# Minibinder variants against Jacalin-related lectin 2

The binder covers a patch of β-strands on Jacalin-related lectin 2 from Arabidopsis thaliana, where phenylalanine, leucine and valine side chains lie among polar groups. This 67-residue minibinder meets the patch mainly through its third helix.

Target sequence: MEGKIKIGPVGTDYSGKKTMVDWDEGSHNGIISQIFLSHGPTGVFSIQFQFMLDDTFFLSSCHGQNTGSMFDVILLNCPHEYITGISGEYLKSDGASGPQIRSLAFATNLNQYGPFGGSSSQSSIWNHEQQFRFKLGKFRQFSGFYGTYNASGLQNIGVYLQPTIVKPTGTRNAEETESNIVLG

Starting binder: SLADLLIEALRARGFTEEEIEEALRFVQENLPDPDLDADVAAFSPNELSFLMARAGALFQQWRRQNR

This is the structural model for those sequences.
């Protein structure tokens, strides 16, 4: 977590309540290679990650309840594909039932995945769904996620960012000459 | 059972019976729910594909740890 920036969370603002489970996948030094989601019309019930570091893989714990009616796997083309954004909808109201995270979608440098979860067309005047979007641009990457869940599913989610990604210049062939650090 | 599907998939890829046994034990230990003895008929095709992908992720982990 050294040097990482925490953004969010969105969803219910409550971690640490007795009935909620905090989770944190921000301490990994690898990249996300797969995302496993269970979801349905009422929202996102669980999320689980595969991380890749060098030639090794690690599957995280499943964060949430495997009670959905829909199951999806996002397979990223690592190391060439990486997450550049996360978006979705969450409930702002203090309504008790169901996951507070209604939908999630993921953007990468190569693709858009989702949305997964509930439809905003089902929202009513009694429930105020809010949209959210975390976008990084070319030179930042999501480096992990954190959140909370309870018996109803995913209640909030936030992101870790790397502080800065230095983009190499393409002015010379690095394999033919010394690296672009000659410029510095 | 889920185990039967995993065994068949691993045999098709040329793993030995000893390797398959070790890999399934690893999967069961790291993803105890659902039990690998569960009946395949209990799952929709979508859920089954998901469960097989999760098992595949653990096989990748197991493969690297044992190489």
């Amino acid at each position: 977590m050294e040097g990482k920036i925490k953004i969010g969370p969105v969803g219910t603002d409550y971690s640490g309540k007795k009935t909620m489970v905090d989770w944190d996948e921000g301490s990994h030094n690898g990249i996300i290679s797969q995302i496993f989601l269970s979801h349905g019309p009422t929202g996102v019930f669980s999320i689980q990650f595969q991380f890749m570091l060098d030639d090794t893989f690690f599957l995280s714990s499943c964060h949430g309840q495997n009670t959905g009616s829909m199951f999806d796997v996002i397979l990223l083309n690592c190391p060439h594909e990486y997450i550049t954004g996360i978006s979705g909808e969450y409930l702002k109201s203090d309504g008790a039932s169901g996951p507070q995270i209604r939908s999630l979608a993921f953007a990468t440098n190569l693709n858009q995945y989702g949305p997964f979860g509930g439809s905003s067309s089902q929202s009513s005047i009694w429930n105020h769904e809010q949209q959210f979007r975390f976008k990084l641009g070319k030179f930042r990457q999501f480096s992990g996620f954190y959140g909370t869940y309870n018996a109803s599913g995913l209640q909030n989610i936030g992101v870790y960012l790397q502080p800065t990604i230095v983009k190499p210049t393409g002015t010379r062939n690095a394999e033919e000459t010394e690296s672009n650090i000659v410029l510095g | 059972s889920l185990a039967d599907l995993l065994i068949e998939a691993l045999r098709a890829r040329g793993f030995t019976e000893e390797e398959i046994e070790e890999a399934l034990r690893f999967v069961q230990e790291n993803l105890p729910d659902p039990d690998l003895d569960a009946d395949v008929a209990a799952f929709s095709p979508n859920e089954l594909s998901f469960l097989m992908a999760r098992a595949g992720a653990l096989f990748q982990q197991w493969r690297r740890q044992n190489r």

All structures and changes in binding described here come from computation, not experiment. Each design mutates the running best, initially the starting binder. Residues belong to the binder unless identified as the target's.

## E8A, Q60E, R64S

Q: What do E8A, Q60E and R64S do?

A: Predicted binding is about unchanged, so the start remains the running best. Glu60 loses glutamine's hydrogen bond to target Gln50, while Ser64 bonds to the target backbone at Phe57 instead of Asp55, possibly compensating. Position 8 makes no lasting contact.

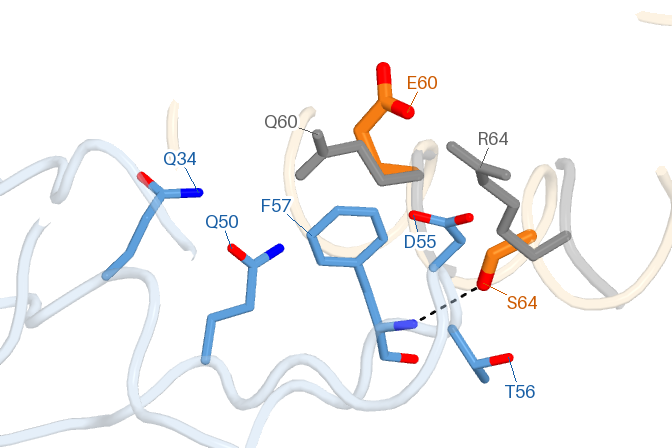
R64S and Q60E near target Gln50 and Phe57, with old side chains gray, new ones orange and target residues blue. These views use one predicted model apiece and draw its polar contacts as dashes; the description keeps to bonds found in a majority of the models.

## A3L, A41D, F50W

Q: How do A3L, A41D and F50W fare?

A: They are expected to reduce affinity. Trp50 keeps phenylalanine's packing and adds hydrogen bonds to the backbone of target Leu37 and Asp72. Helix 1 gains contacts too, though positions 3 and 41 have none. These gains do not explain the decline.

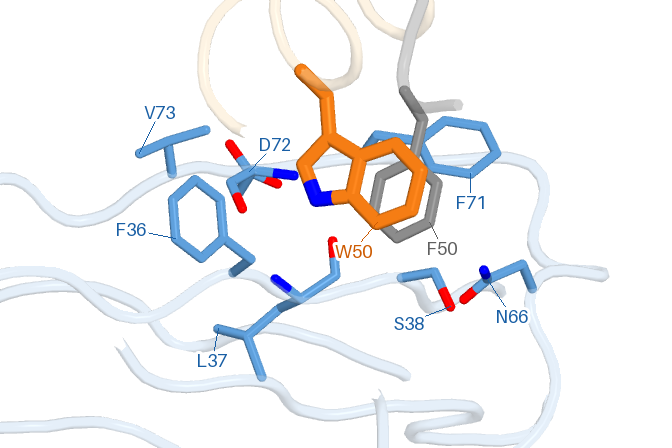
F50W among target Phe36, Leu37, Phe71 and Asp72.

## A53W, L58Y, Q61W

Q: What follows from A53W, L58Y and Q61W?

A: The design is a far poorer predicted binder, with no reliable placement. Ala53 originally touches target Val73, while Leu58 and Gln61 meet target Leu59. Three bulky rings may keep the helix from settling.

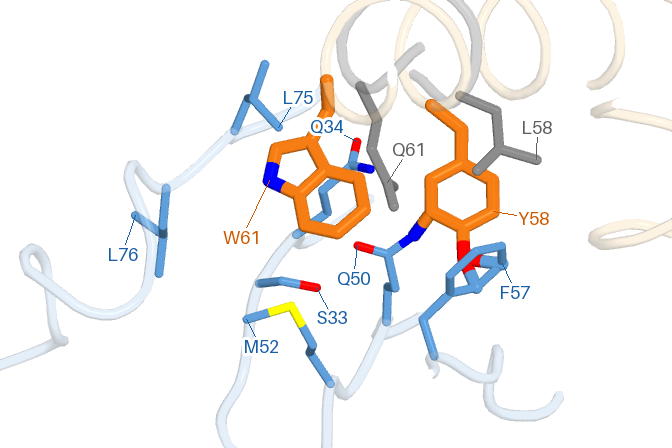
Q61W and L58Y with target Gln50 and Phe57, the old binder overlaid on the new pose.

## E47M, F50V, Q61T

Q: What about E47M, F50V and Q61T?

A: This design is far inferior by the score, and its position is uncertain. Valine probably cannot fill Phe50's place among target Phe36, Phe71 and Val73, and threonine may be too short for Gln61's hydrogen bond to the target backbone.

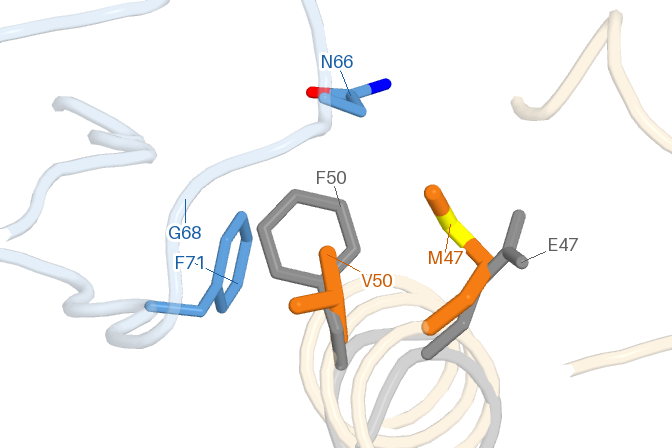
F50V and E47M near target Phe71, with the old binder superposed on the new pose.

## N46Q, E47R, Q60L

Q: How do N46Q, E47R and Q60L compare?

A: A much weaker binder is expected. Positions 46 and 47 still touch target Phe71, but Leu60 cannot hydrogen-bond to target Gln50. Ala57 and Gln61 also lose target Phe36 and Phe58, respectively, suggesting a poorly seated helix despite new contacts elsewhere.

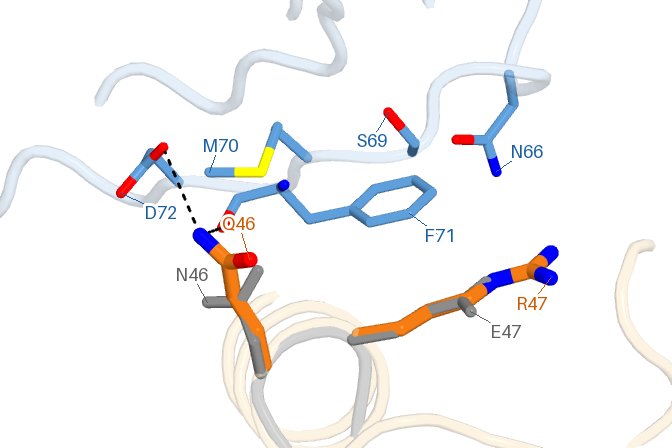
N46Q and E47R beside target Met70, Phe71 and Asp72, old binder overlaid on new.

## L31V, F50V

Q: What happens with L31V and F50V?

A: The pair is expected to reduce affinity sharply, and no dependable complex emerges. Leu31 originally rests against target Leu59, and Phe50 occupies the hydrophobic cluster. Shortening both plausibly removes too much packing.

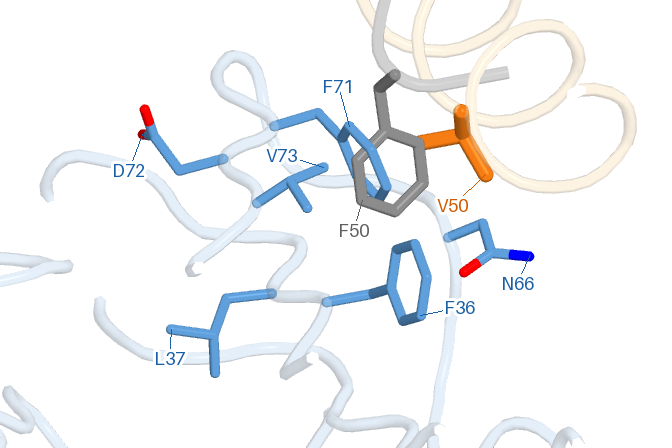
F50V with target Phe36, Phe71 and Val73.

## A53F, R54V, A57E

Q: Where do A53F, R54V and A57E lead?

A: They give a much poorer predicted binder whose docking is unresolved. Valine cannot reproduce Arg54's hydrogen bond to target Gln48. Phe53 may crowd target Val73, and Glu57 puts charge where alanine faces the target's nonpolar Phe36 and Leu59.

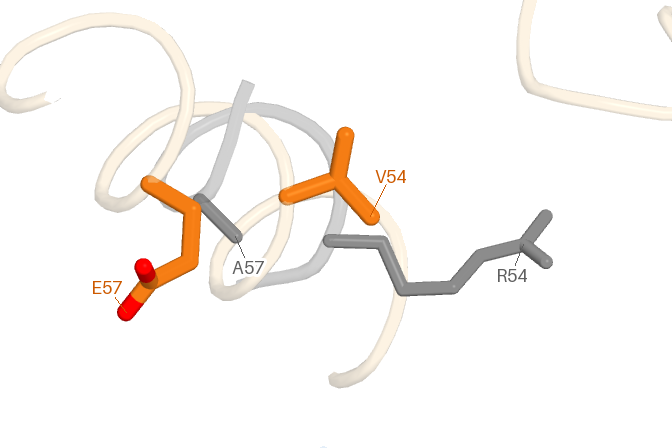
R54V and A57E, old binder overlaid on new, with no target residue nearby.

## R54Y, Q61F

Q: What is the effect of R54Y and Q61F?

A: By the score, the design is greatly inferior, and its contacts cannot be trusted. The rings replace side chains that hydrogen-bond to target Gln48 and the backbone of target Leu59, so lost polar anchoring is a plausible cause.

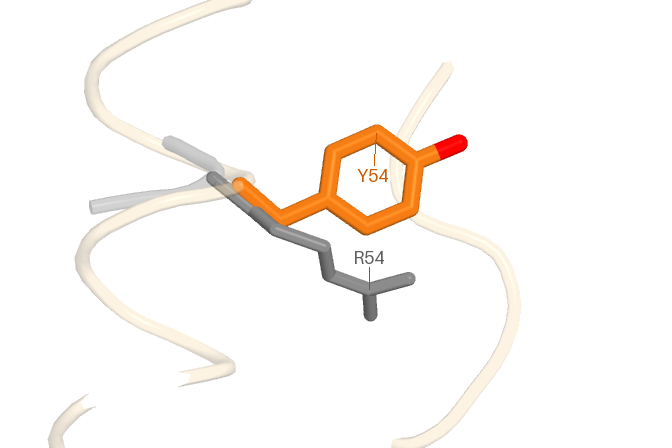
R54Y, old binder superposed on new, with no target residue in range.

## N46F, F50N, A53L

Q: How does the binder respond to N46F, F50N and A53L?

A: It is expected to be a far weaker binder and finds no convincing orientation. Phenylalanine cannot supply Asn46's hydrogen bond to the backbone of target Phe71, and small, polar Asn50 seems ill suited to a hydrophobic cluster.

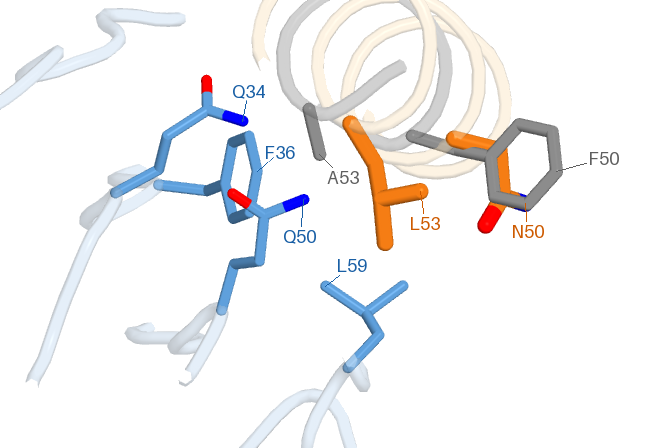
F50N and A53L with target Phe36 and Leu59, old binder overlaid on new.

## N46Q, R64S

Q: What comes of N46Q and R64S?

A: The design is about level by the score and is not kept. Gln46 preserves the amide and its hydrogen bond to the backbone of target Phe71. Ser64 again exchanges one target backbone partner, Asp55, for another, Phe57.

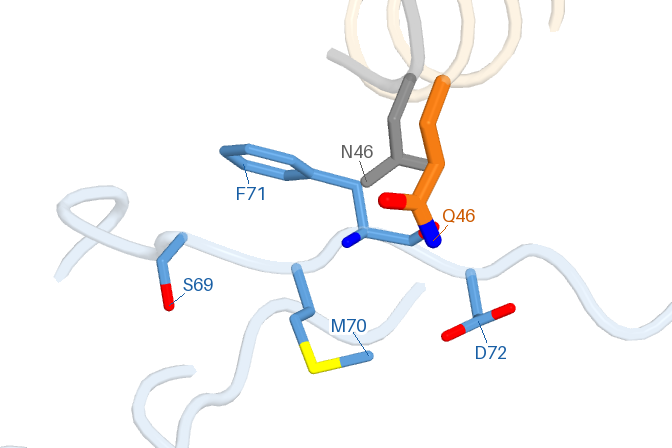
N46Q beside target Met70 and Phe71.

## F50L, A53V, Q60W

Q: What do F50L, A53V and Q60W bring?

A: They are expected to reduce affinity greatly. The binder sits differently: Leu50 leaves the cluster for target Leu59, Val53 shifts toward target Phe36, and Trp60 reaches target Leu76 instead of Phe57. The new packing apparently cannot replace the old.

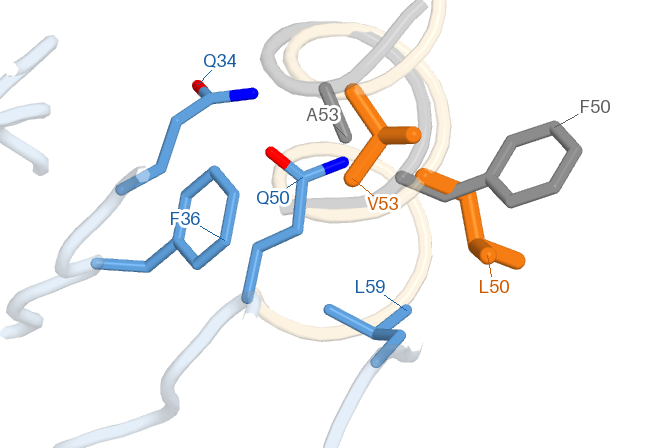
F50L and A53V near target Phe36 and Leu59, the old binder laid over the new pose.

## N46F, R54N, Q60M

Q: How do N46F, R54N and Q60M turn out?

A: The result is a far poorer predicted binder, without a credible bound arrangement. The original side chains hydrogen-bond to the target's Phe71 backbone, Gln48 and Gln50. Two replacements are nonpolar, and Asn54 may lack the reach.

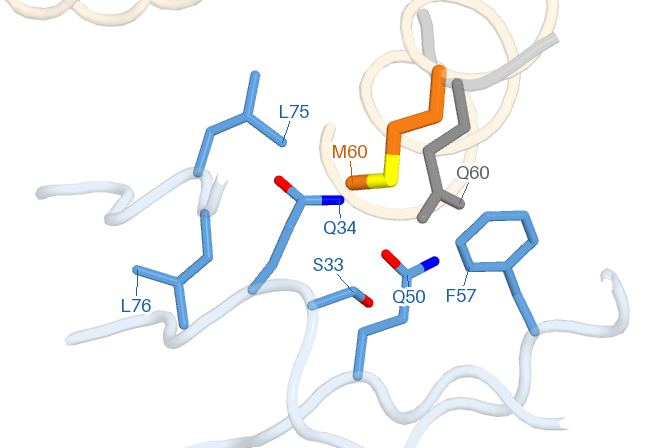
Q60M with target Gln50 and Phe57, old binder superposed on new.

## P32E, E47Q, R64S

Q: What happens with P32E, E47Q and R64S?

A: They are expected to enhance affinity, and this becomes the running best. Unlike proline, Glu32 reaches from its loop to hydrogen-bond with target Ser61 and the backbone of target Cys62. Gln47 stays against target Phe71, and Ser64 repeats its backbone exchange. Earlier designs with R64S are neutral, which points tentatively to the other two mutations.

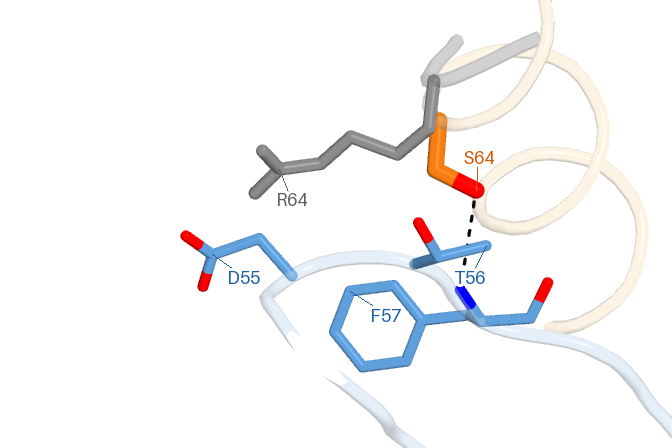
R64S beside target Asp55, Thr56 and Phe57.

## E32G, F50W, S64A

Q: What about E32G, F50W and S64A?

A: Predicted affinity hardly moves, and the running best stands. Gly32 and Ala64 give up their predecessors' hydrogen bonds. Meanwhile, Trp50 bonds to the backbone of target Leu37 and Arg67 forms a salt bridge with target Asp55, perhaps balancing the losses.

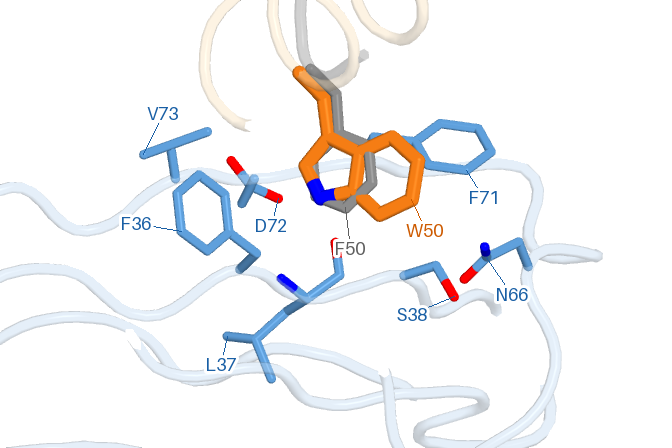
F50W among target Leu37, Asn66 and Phe71.

## A12R, L51I

Q: How do A12R and L51I fare?

A: The design is slightly superior by the score, and both mutations carry forward. Neither position 12 in helix 1 nor position 51 in helix 3 steadily touches the target before or after, so contacts leave the gain unexplained.

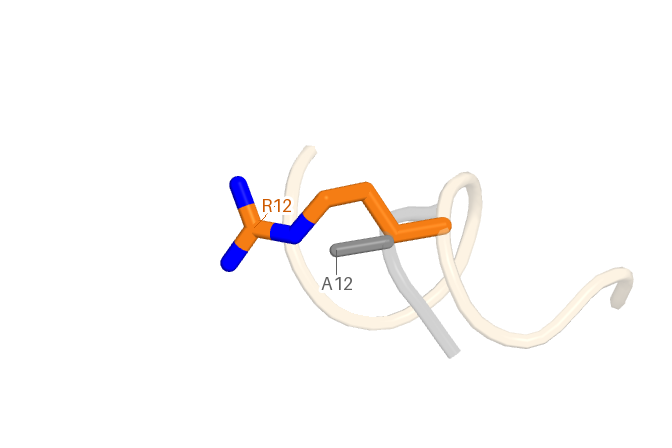
A12R, with no target residue nearby.

## E21P, D35P, A42D

Q: What follows from E21P, D35P and A42D?

A: This is a slightly better predicted binder and the new running best. The sites, in helix 2 and loop segments, remain without stable target contacts. Ala53 regains its starting contact with target Val73, hinting at an indirect effect.

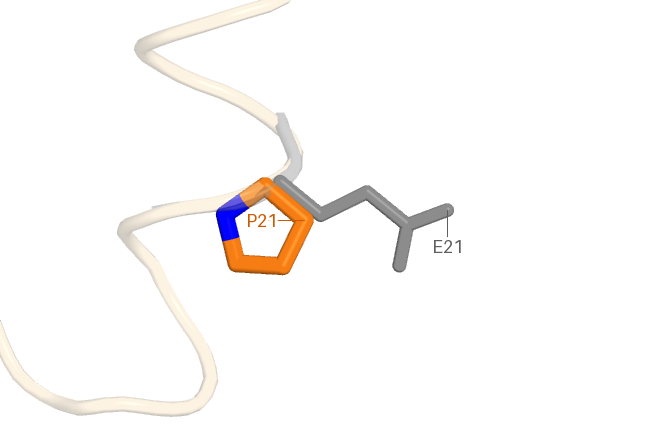
E21P, with no target residue close enough to show.

## A53L, L58Y, Q61I

Q: What do A53L, L58Y and Q61I do?

A: The design is expected to be a much weaker binder and is dropped. Leu53 and Tyr58 keep their packing, and Tyr58 adds a hydrogen bond to target Gln48. However, Ile61 loses the bond to the backbone of target Leu59, and Gln60 loses its bond to target Gln50, which may outweigh the gains.

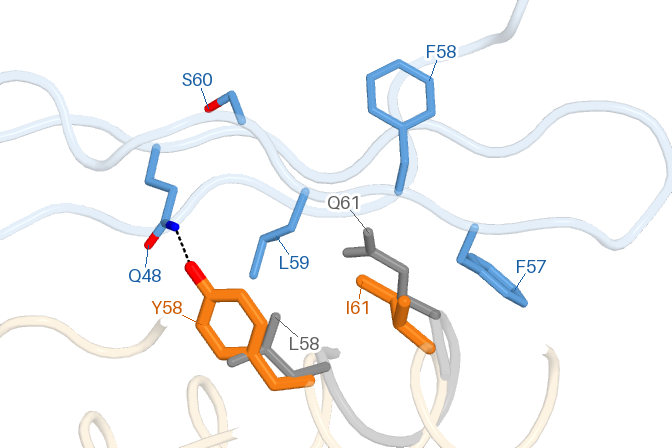
Q61I and L58Y near target Gln48, Phe57 and Leu59.

## The overall best design

The best design carries P32E, E47Q and R64S, then A12R and L51I, then E21P, D35P and A42D. It is a far better predicted binder than the start, with a confidently modelled interface, although Glu32's contacts no longer appear there.

Final binder: SLADLLIEALRRRGFTEEEIPEALRFVQENLEDPPLDADVADFSPNQLSFIMARAGALFQQWRSQNR

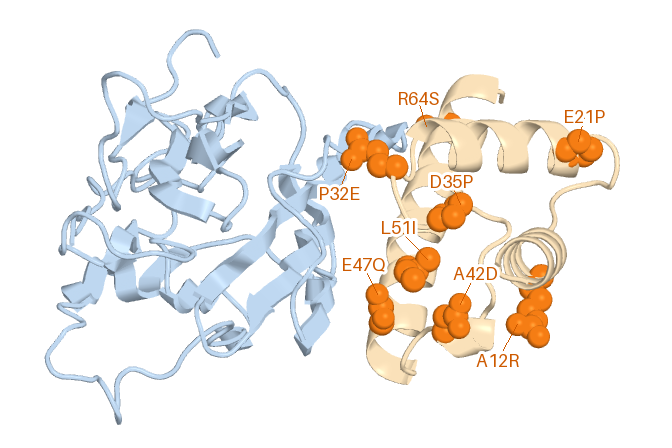
The final complex, with the target pale blue, the binder pale orange and mutated side chains as orange spheres.

## What this target wants

The predictions favor a helix with a hydrophobic center and polar anchors along its length. Position 50 suits an aromatic ring against target Phe36, Phe71 and Val73, with phenylalanine the safer choice and tryptophan sometimes tolerated. Small Ala53 fits against target Val73, while Ala57 and Leu58 cover target Leu59.

The favored anchors are an amide at 46 for the target's Phe71 backbone, Arg54 for target Gln48, Gln60 for target Gln50, and Gln61 for the target's Leu59 backbone. Positions 47 and 64 allow more variety, with glutamine and serine in the best design.

The predictions disfavor combinations that shrink Phe50, enlarge Ala53 or Ala57, or make the anchors hydrophobic. Because every design changes several residues, these preferences for single positions remain inferences.